# Design review: a helical minibinder against a Paramecium START domain

The target is a START domain-containing protein from Paramecium; START domains are best known for binding lipids.

Target sequence: MIQSEIYDIEAYMQIGQEGYQFLKKIAPLTQENQWQLFSEEGGFKIHIRPDPETGLCLTRGEGFLPYTVDEIFAIIEDIPIRPKYDGICESGQIIRRFSDELMLFYQKFKSMFFVISSRDFVVISRKIVEGDFTYAIGKSLEHPNHPPVKGVVRGDLKIGGWILEKREGGTFCIFVTWADPKGMLPKKAVNIVAGAQGKVVQQIKLLLDERKKNVNK

The starting design is a 71-residue helical minibinder.

Starting binder sequence: SEYEKDMKKVVKILDNVLALIGGDEEAIKDLIKLIKSLSPDKQKDMLKEMKYFFGDDADDIIAQVKDALSN

Co-folded model of the target and the binder:
Amino acid sequence: MIQSEIYDIEAYMQIGQEGYQFLKKIAPLTQENQWQLFSEEGGFKIHIRPDPETGLCLTRGEGFLPYTVDEIFAIIEDIPIRPKYDGICESGQIIRRFSDELMLFYQKFKSMFFVISSRDFVVISRKIVEGDFTYAIGKSLEHPNHPPVKGVVRGDLKIGGWILEKREGGTFCIFVTWADPKGMLPKKAVNIVAGAQGKVVQQIKLLLDERKKNVNK
Amino acid sequence: SEYEKDMKKVVKILDNVLALIGGDEEAIKDLIKLIKSLSPDKQKDMLKEMKYFFGDDADDIIAQVKDALSN
């Protein structure tokens, strides 16, 4: 069985390209994009934007991290460590790394509020570097070798994307996510959980701060 | 069903937390009643998740609920 027959790498690259174009369009805080401030703490902002057709929110977290793009991207691409900076992530693993720029991964999220059962995602992730910008584009896909698991609801990640802009003294980070968790869930609870996903920007800073502190000891 | 009852309780809990954050002090009595109706494990998990999702805005609310659960 040939690798190209199991995984369509060319299609995956195209998915990444389309997600990159979408992310560039939606991420700016322009009046047209209609982001609404959801929270602000210590220089970190979270915005939300409801999708009018579904009522599900897109979430945008941003902040400046005094770390290099490479240091931050190493955290982002290390799928198994996400539970250390994402309080609702239970676990994750890389299914297959096709190149330095393309991987397929699995993530599982905790049940929440006793009524939101655990969700999982199979995600194609593409890295794109363009001058001072590094993008990580994630989008869920269906694959017969990675079927839904009994007792866990397969969600639909419409986009999960990072924009990392190299700046003097560090990196300006934007994280955008838009997920359909599927199932019969109260939209208020879903949108509270979605809004909290913007926290990963600040949580990555805190993780890197703790690592730096432990190394200097 | 038990699931449907839990769903309704969770929605009411979240509504009261949001109302309290928005300055509706009257919502605290309903919130305490709703949380007391949960098992001890669900009470603990709800308070942890309230802190996670609402941050510092929930601190006073959580303190009041914890005090009421101790009595």

Structures and outcomes alike are computed here: every gain, loss or flat result below is a model's estimate, not a measurement.

The binder lays its first and third helices against two parts of the target: the loop running through Met112, Phe113, Phe114 and Val115, and the helix from Lys188 to Lys199. Binder Phe53 sits deepest, among target Ile88, Met112, Phe113, Ile192, Val193 and Ala196. Binder Leu14 packs nearby on Phe113, Ala189 and Ile192. Around this greasy centre, binder Tyr3 and Glu49 hydrogen-bond to the target's backbone at Val115 and Phe113, Tyr52 does the same at Gly87, and Asp15 forms a salt bridge with target Lys188.

Each mutant below is built on the template, meaning the best design so far, and is compared with it.

## Lys42Arg and Phe53Asp

Both mutations fall on helix 3. In the template, Lys42 rests on target Phe114, and Phe53 fills the hydrophobic pocket described above.

Here is the call for Lys42Arg with Phe53Asp: predicted binding is sharply down, and the template stays. The model no longer places the binder with confidence, so there are no new contacts to read. Arginine keeps lysine's positive charge, whereas aspartate puts a negative charge among hydrophobic residues. That makes Phe53Asp the likelier culprit, though the pair doesn't prove it.

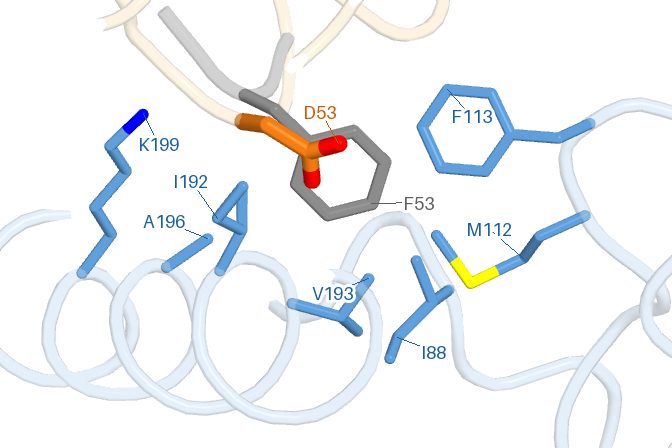
Phe53Asp, with the old side chain in gray, the new one in orange, and target residues including Ile88, Phe113 and Ile192 in blue. Only one of the repeated predictions is pictured each time, with dashes for its possible hydrogen bonds; only those that persist from model to model count as bonds in the text.

## Asp15Pro and Phe54Ile

Asp15, on helix 1, holds the salt bridge with target Lys188. Phe54, on helix 3, packs on target Ile192.

Under this double variant, interaction with the target is predicted to be strongly disfavoured, so the template is kept. Again the model settles on no reliable placement. Proline tends to disrupt a helix and carries no charge to offer Lys188, which probably hurts, but the share due to Phe54Ile is unknown.

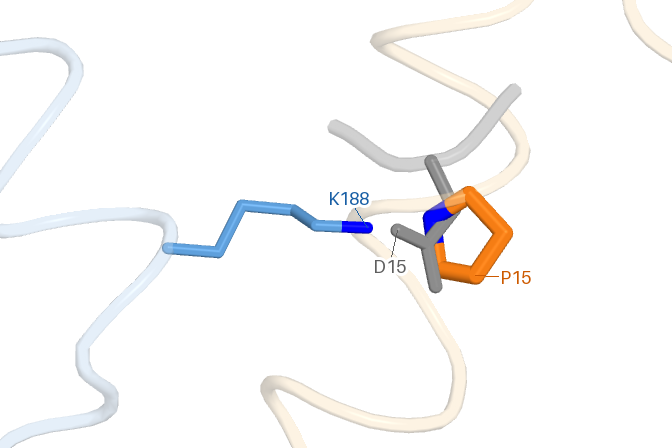
Asp15Pro, laid onto the earlier design's pose, beside target Lys188.

## Asp6Glu and Glu49Gln

Asp6 sits on helix 1 and only grazes target Val115. Glu49, on helix 3, packs on target Met112 and Phe113, and its side chain hydrogen-bonds to the Phe113 backbone.

Carrying both mutations, the binder is probably weaker than the template, which remains in place. Yet Gln49 keeps all of Glu49's contacts, and Glu6 merely adds a light touch on Phe114. The contacts don't explain the drop.

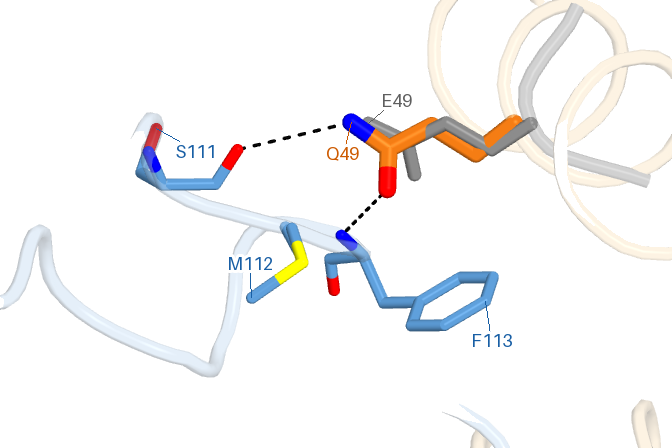
Glu49Gln beside target Ser111, Met112 and Phe113.

## Asp6Asn and Glu49Asp

The same two positions change again, from the same starting contacts.

Should these mutations be made, recognition of the target is expected to continue about as before, and the template is not replaced. Asn6 now packs on target Phe114. Asp49 keeps the hydrogen bond to the Phe113 backbone but loses Met112, as its shorter side chain would suggest. Tyr3 swaps its hydrogen bond at the Val115 backbone for one at Met184. These small losses and gains may roughly cancel.

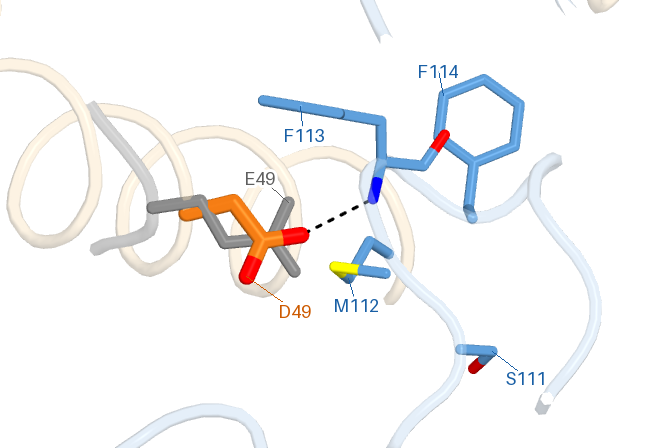
Glu49Asp beside target Ser111, Met112, Phe113 and Phe114.

## Tyr3Phe and Leu14Val

Both residues lie on helix 1. Tyr3 packs on target Val115 and hydrogen-bonds to its backbone; Leu14 packs on Phe113, Ala189 and Ile192.

Here is the call for Tyr3Phe with Leu14Val: predicted binding is down, and the template stands. Phe3 still packs on Val115 but has no hydroxyl with which to hydrogen-bond. The smaller Val14 gives up all three of leucine's partners and touches Lys188 instead. Either loss could matter, and the pair can't separate them.

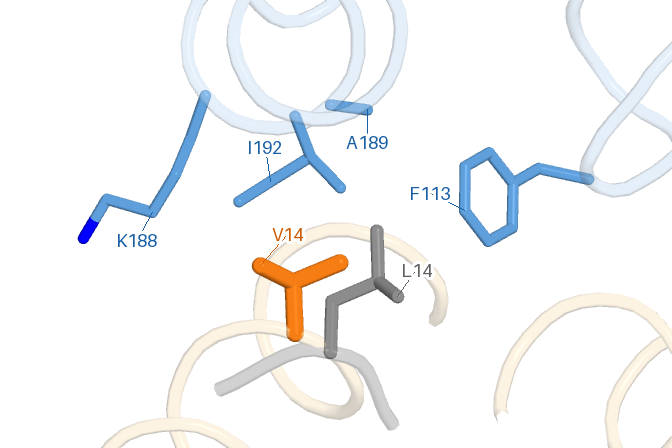
Leu14Val among target Phe113, Lys188, Ala189 and Ile192.

## Met7Asn and Tyr52Trp

Met7, on helix 1, packs on target Val115 and Pro186. Tyr52, on helix 3, packs on Gly87 and Ile88, its side chain hydrogen-bonds to the Gly87 backbone, and its own backbone hydrogen-bonds to Lys199.

Under this variant, interaction with the target is predicted to be essentially unaffected, so the template carries on. Asn7 keeps only Pro186. Trp52 loses the bond to Gly87 but spreads over Asp86, Gly87, Lys199 and Gln203, with the backbone bond to Lys199 intact. The broader aromatic surface may make up for the lost hydrogen bond.

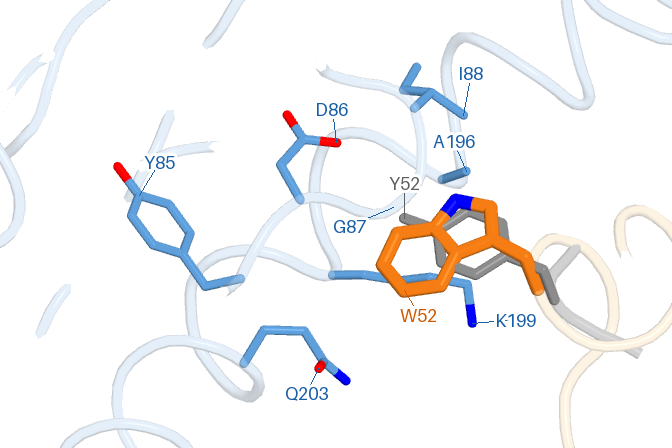
Tyr52Trp among target residues including Asp86, Gly87, Lys199 and Gln203.

## Leu18Glu

Leu18 sits one helical turn beyond Asp15 on helix 1, where its greasy side chain lies against the charged target residue Lys188.

Carrying Leu18Glu, the binder is probably stronger than the template, and this mutant becomes the new template. Glu18 forms a salt bridge with Lys188. Tyr3 also gains a hydrogen bond to the Met184 backbone, and Leu14 now reaches Lys188. As the only mutation made, it isolates the effect: a negative charge appears to suit this lysine better than a hydrophobic side chain.

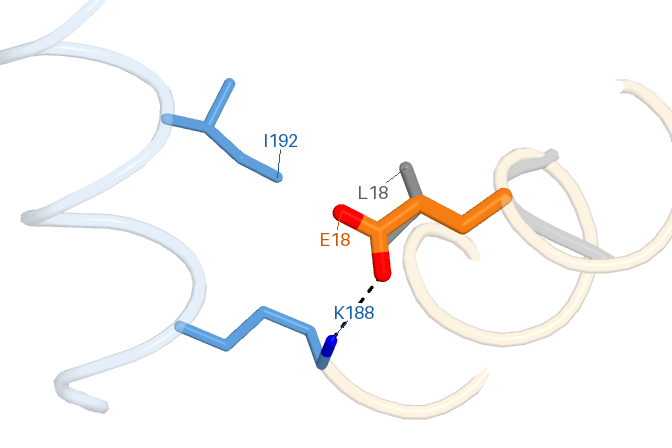
Leu18Glu beside target Lys188 and Ile192.

## Phe53Leu

This mutation returns to the central pocket, where Phe53 still packs on target Ile88, Met112, Phe113, Ile192, Val193 and Ala196.

Should Phe53Leu be made, recognition of the target is expected to deteriorate, and the Glu18 template is retained. Leu53 keeps Phe113, Ile192 and Val193 but loses the other three, while its backbone gains a hydrogen bond to Lys199. Nearby, Tyr52 trades its bond at Gly87 for one to Gln197. Leucine is hydrophobic but smaller and not aromatic, so it probably fills the pocket less well.

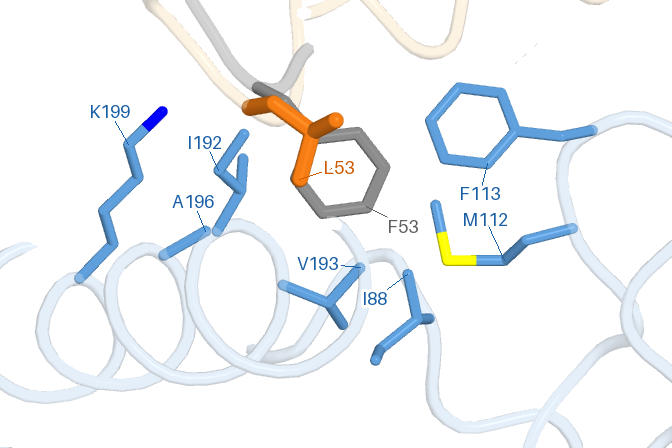
Phe53Leu among target residues including Ile88, Met112, Phe113 and Ala196.

## Phe53Tyr

The same phenylalanine now becomes tyrosine, which keeps the ring and adds a hydroxyl.

Here is the call for Phe53Tyr: predicted binding is down, and the template is unchanged. Tyr53 holds most of the pocket but loses Met112, and Tyr3 loses its hydrogen bond at Met184. A likely reason is the polar hydroxyl, which is poorly suited to such hydrophobic surroundings.

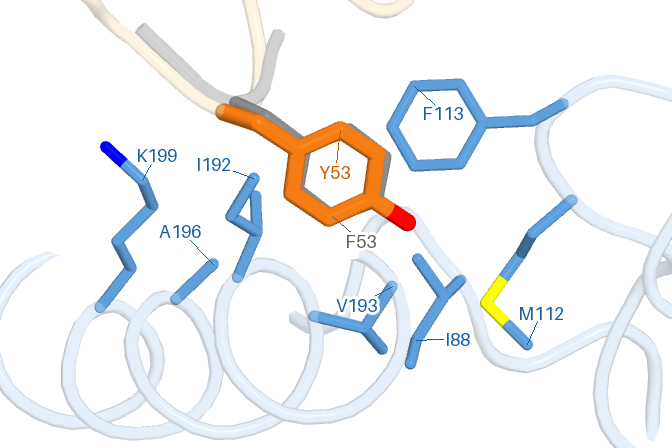
Phe53Tyr among target residues including Ile88, Met112, Phe113 and Ile192.

## Glu49Arg and Phe53Lys

Both mutations put a positive charge on helix 3. Glu49 still packs on target Met112 and Phe113 and bonds to the Phe113 backbone; Phe53 still fills the pocket.

Under this variant, interaction with the target is predicted to be strongly disfavoured, and the template holds. No dependable placement emerges. Lysine's charge is a poor match for the pocket, which may account for much of the loss, but the contribution of Glu49Arg can't be separated.

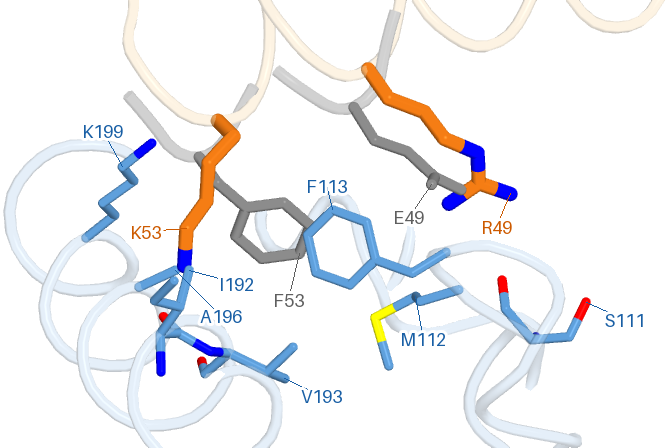
Phe53Lys and Glu49Arg, laid onto the earlier design's pose, near target residues including Ser111, Phe113 and Ile192.

## Val11Ser and Leu14Ser

Two hydrophobic residues of helix 1 become small and polar. Val11 packs on target Pro186; Leu14 packs on Phe113, Lys188, Ala189 and Ile192.

Carrying both serines, the binder is probably far weaker than the template, which stays. The model can't settle the complex. Losing two hydrophobic side chains at once plausibly strips helix 1 of much of its grip, though how the damage divides is unclear.

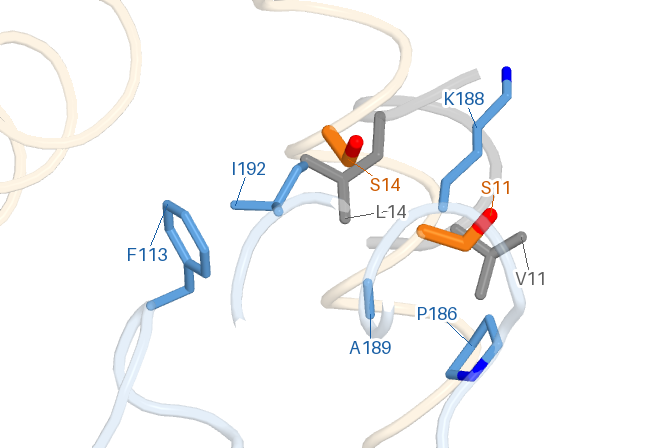
Leu14Ser and Val11Ser near target Phe113, Pro186, Lys188, Ala189 and Ile192.

## Leu38Ile

Leu38 lies in the loop before helix 3 and packs on target Phe114. Isoleucine has the same size and greasiness but a different shape.

Should Leu38Ile be made, recognition of the target is expected to deteriorate badly, and the template is kept. Ile38 still packs on Phe114, and binder Leu34 joins it. Elsewhere, Tyr3 loses its bond at Met184, Val10 loses Phe113 and Leu14 loses Lys188. These losses suggest a shifted binder, but they don't fully explain so large a fall.

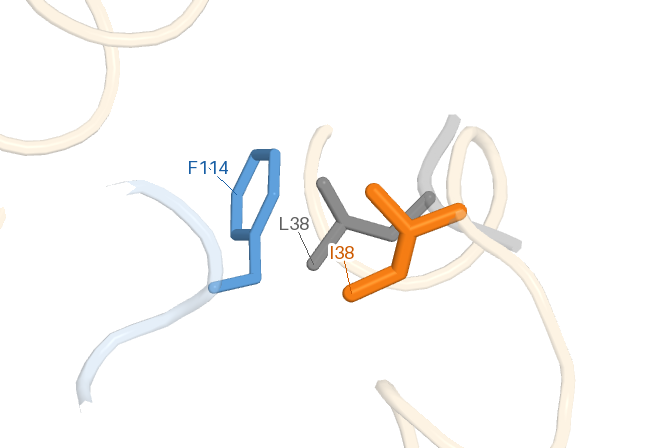
Leu38Ile beside target Phe114, with the old binder laid onto the new pose.

## Glu49Tyr

Glu49 is changed alone this time, from the same contacts with target Met112 and Phe113.

Here is the call for Glu49Tyr: predicted binding is about flat, and the template remains. Tyr49 keeps packing on both residues but moves its hydrogen bond to the Ser111 backbone. Binder Asp45 takes up bonds to the backbone of Phe113 and Phe114, while Phe53 loses Ile88. The new polar contacts may offset what is lost.

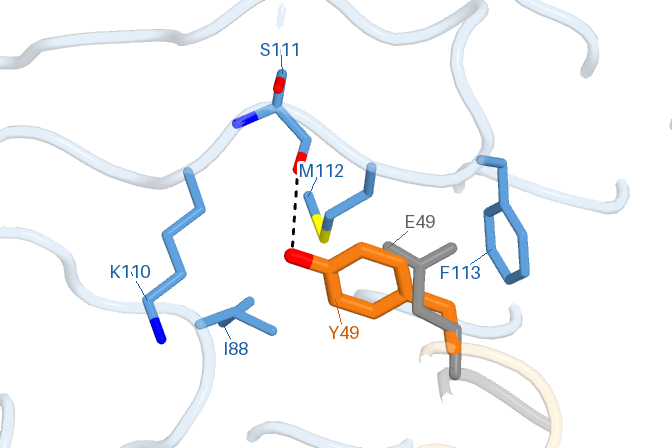
Glu49Tyr among target residues including Ser111, Met112 and Phe113.

## Asp6Asn and Glu49Gln

Both mutations replace an acid with its neutral amide. In the current template Asp6 packs on target Phe114, and Glu49 is placed as before.

Under this variant, interaction with the target is predicted to be disfavoured, so the template is not replaced. Asn6 adds Val115 and Gln49 keeps every contact of Glu49, but Tyr3 loses both its hydrogen bond and its packing at Val115. That loss may contribute; which mutation causes it is not clear.

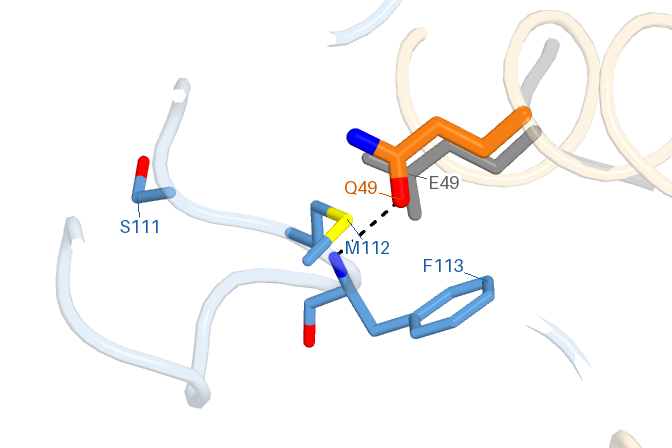
Glu49Gln, in the mutant that also carries Asp6Asn, beside target Ser111, Met112 and Phe113.

## Asp45His and Glu49Ser

These positions are neighbours on helix 3. Asp45 has no steady contact with the target, while Glu49 packs on Met112 and Phe113 and bonds to the Phe113 backbone.

Carrying both mutations, the binder is probably stronger than the template, and it becomes the new one. His45 packs on target Ser111, Met112 and Phe114 and hydrogen-bonds to the Ser111 backbone. Ser49 keeps the bond at Phe113 but loses Met112. Some packing by Met7, Val10 and Phe54 disappears. The new contacts of His45 are a plausible source of the gain, though the pair leaves this unproven.

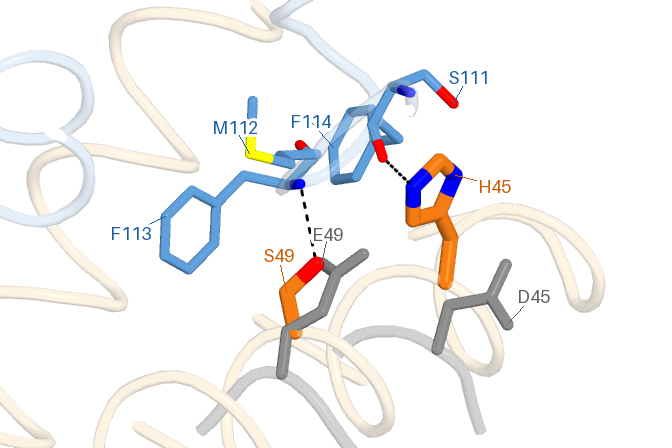
Glu49Ser and Asp45His beside target Ser111, Met112, Phe113 and Phe114.

## Phe53Tyr, on the His45/Ser49 template

The tyrosine mutation is repeated in the new background, where Phe53 has the same six pocket partners.

Should Phe53Tyr be made here, recognition of the target is expected to deteriorate severely, and the template stays. Tyr53 loses Ile192 and Ala196. Met7 and Val10 recover some packing, but Tyr3 loses its bond at Met184 and Leu14 loses Lys188. The hydroxyl again looks unwelcome in a hydrophobic pocket.

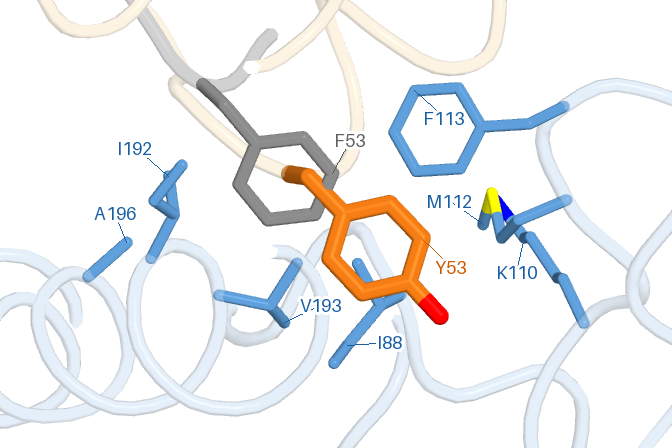
Phe53Tyr among target residues including Ile88, Met112, Phe113 and Ile192.

## Lys42Asn and Phe53Asn

Lys42 packs on target Phe114, and Phe53 fills the pocket. Both become asparagine.

Here is the call for Lys42Asn with Phe53Asn: predicted binding is sharply down, and the template is unchanged. The binder's placement is lost. A polar amide in place of the phenylalanine ring is the likelier cause, but Lys42Asn may add to it.

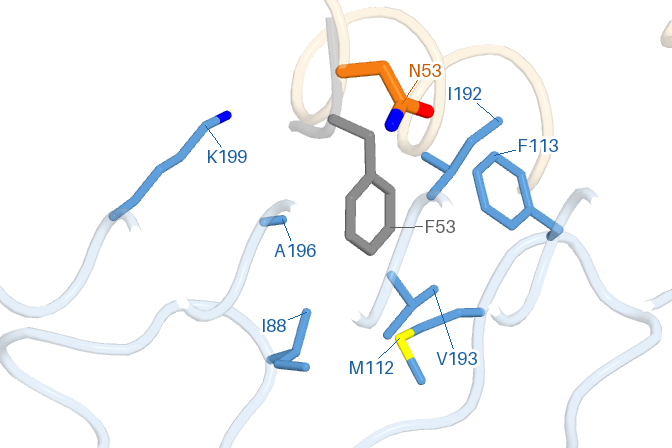
Phe53Asn, laid onto the earlier design's pose, among target residues including Met112, Phe113 and Val193.

## Asp6Asn

Asp6 packs on target Phe114 from helix 1. This mutation, seen before only in pairs, now stands alone.

Under Asp6Asn, interaction with the target is predicted to be strongly disfavoured, and the template is retained. Asn6 touches both Phe114 and Val115, and Met7, Val10 and Val11 each gain a contact. Against that, Tyr3 loses its bond at Val115 and His45 its bond at Ser111. Those lost hydrogen bonds may contribute, but they hardly account for the size of the fall.

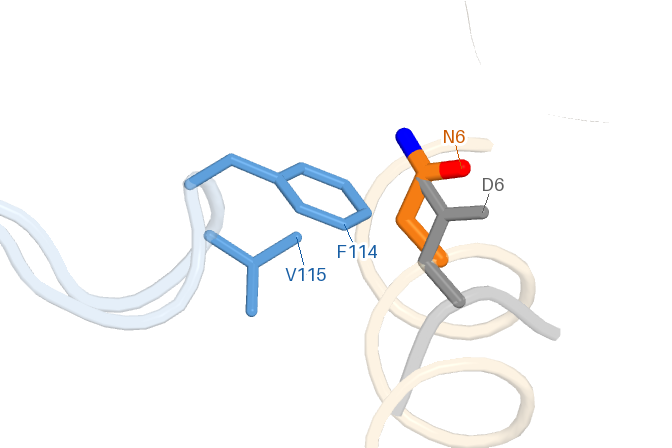
Asp6Asn beside target Phe114 and Val115.

## The best design

The overall best is the template carrying Leu18Glu, Asp45His and Glu49Ser, predicted to bind far better than the starting design.

Final binder sequence: SEYEKDMKKVVKILDNVEALIGGDEEAIKDLIKLIKSLSPDKQKHMLKSMKYFFGDDADDIIAQVKDALSN

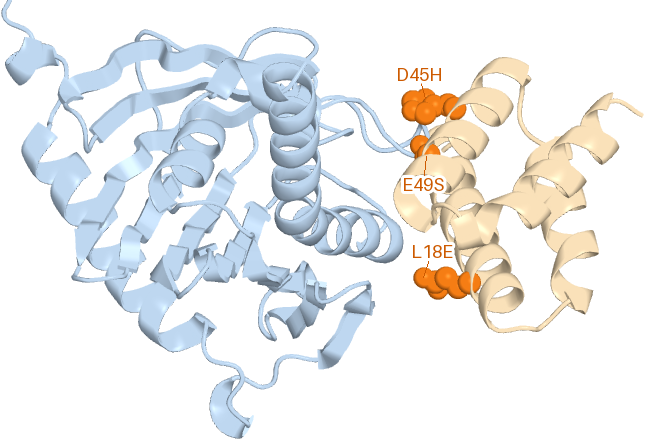
The whole final complex, with the target in pale blue, the binder in pale orange, and the side chains that differ from the start as orange spheres.

## What this target wants from a binder

The predictions favor a phenylalanine at binder position 53 above all. Leucine and tyrosine, each tested alone, are predicted to be worse, and every mutant with a charged or amide side chain there falls far, albeit always with a second mutation. The pocket formed by target Ile88, Met112, Phe113, Ile192, Val193 and Ala196 seems to want a full, nonpolar aromatic ring.

Around it, keep leucine at 14 and 38. Isoleucine at 38 is costly on its own; valine and serine at 14 look poor, but only in pairs. Keep Tyr3 as well, since its hydroxyl reaches the target backbone, though its removal was never tested alone.

Target Lys188 calls for acids. Glu18 is the clearest single gain, and Asp15 beside it is worth keeping.

Near target Ser111 to Phe114, polar side chains that can reach the backbone fit well. His45 with Ser49 is favoured as a pair, with no way to divide the credit. Position 49 alone tolerates tyrosine, while both mutants with glutamine there are worse, for reasons the contacts don't show.

Position 6 depends on context: asparagine is neutral alongside Glu49Asp in the starting design, yet very costly alone in the best one, so aspartate is the safer choice. Position 52 appears to accept tryptophan, at least alongside Met7Asn. Above all, avoid polar or charged groups in the central pocket, and avoid proline within helix 1.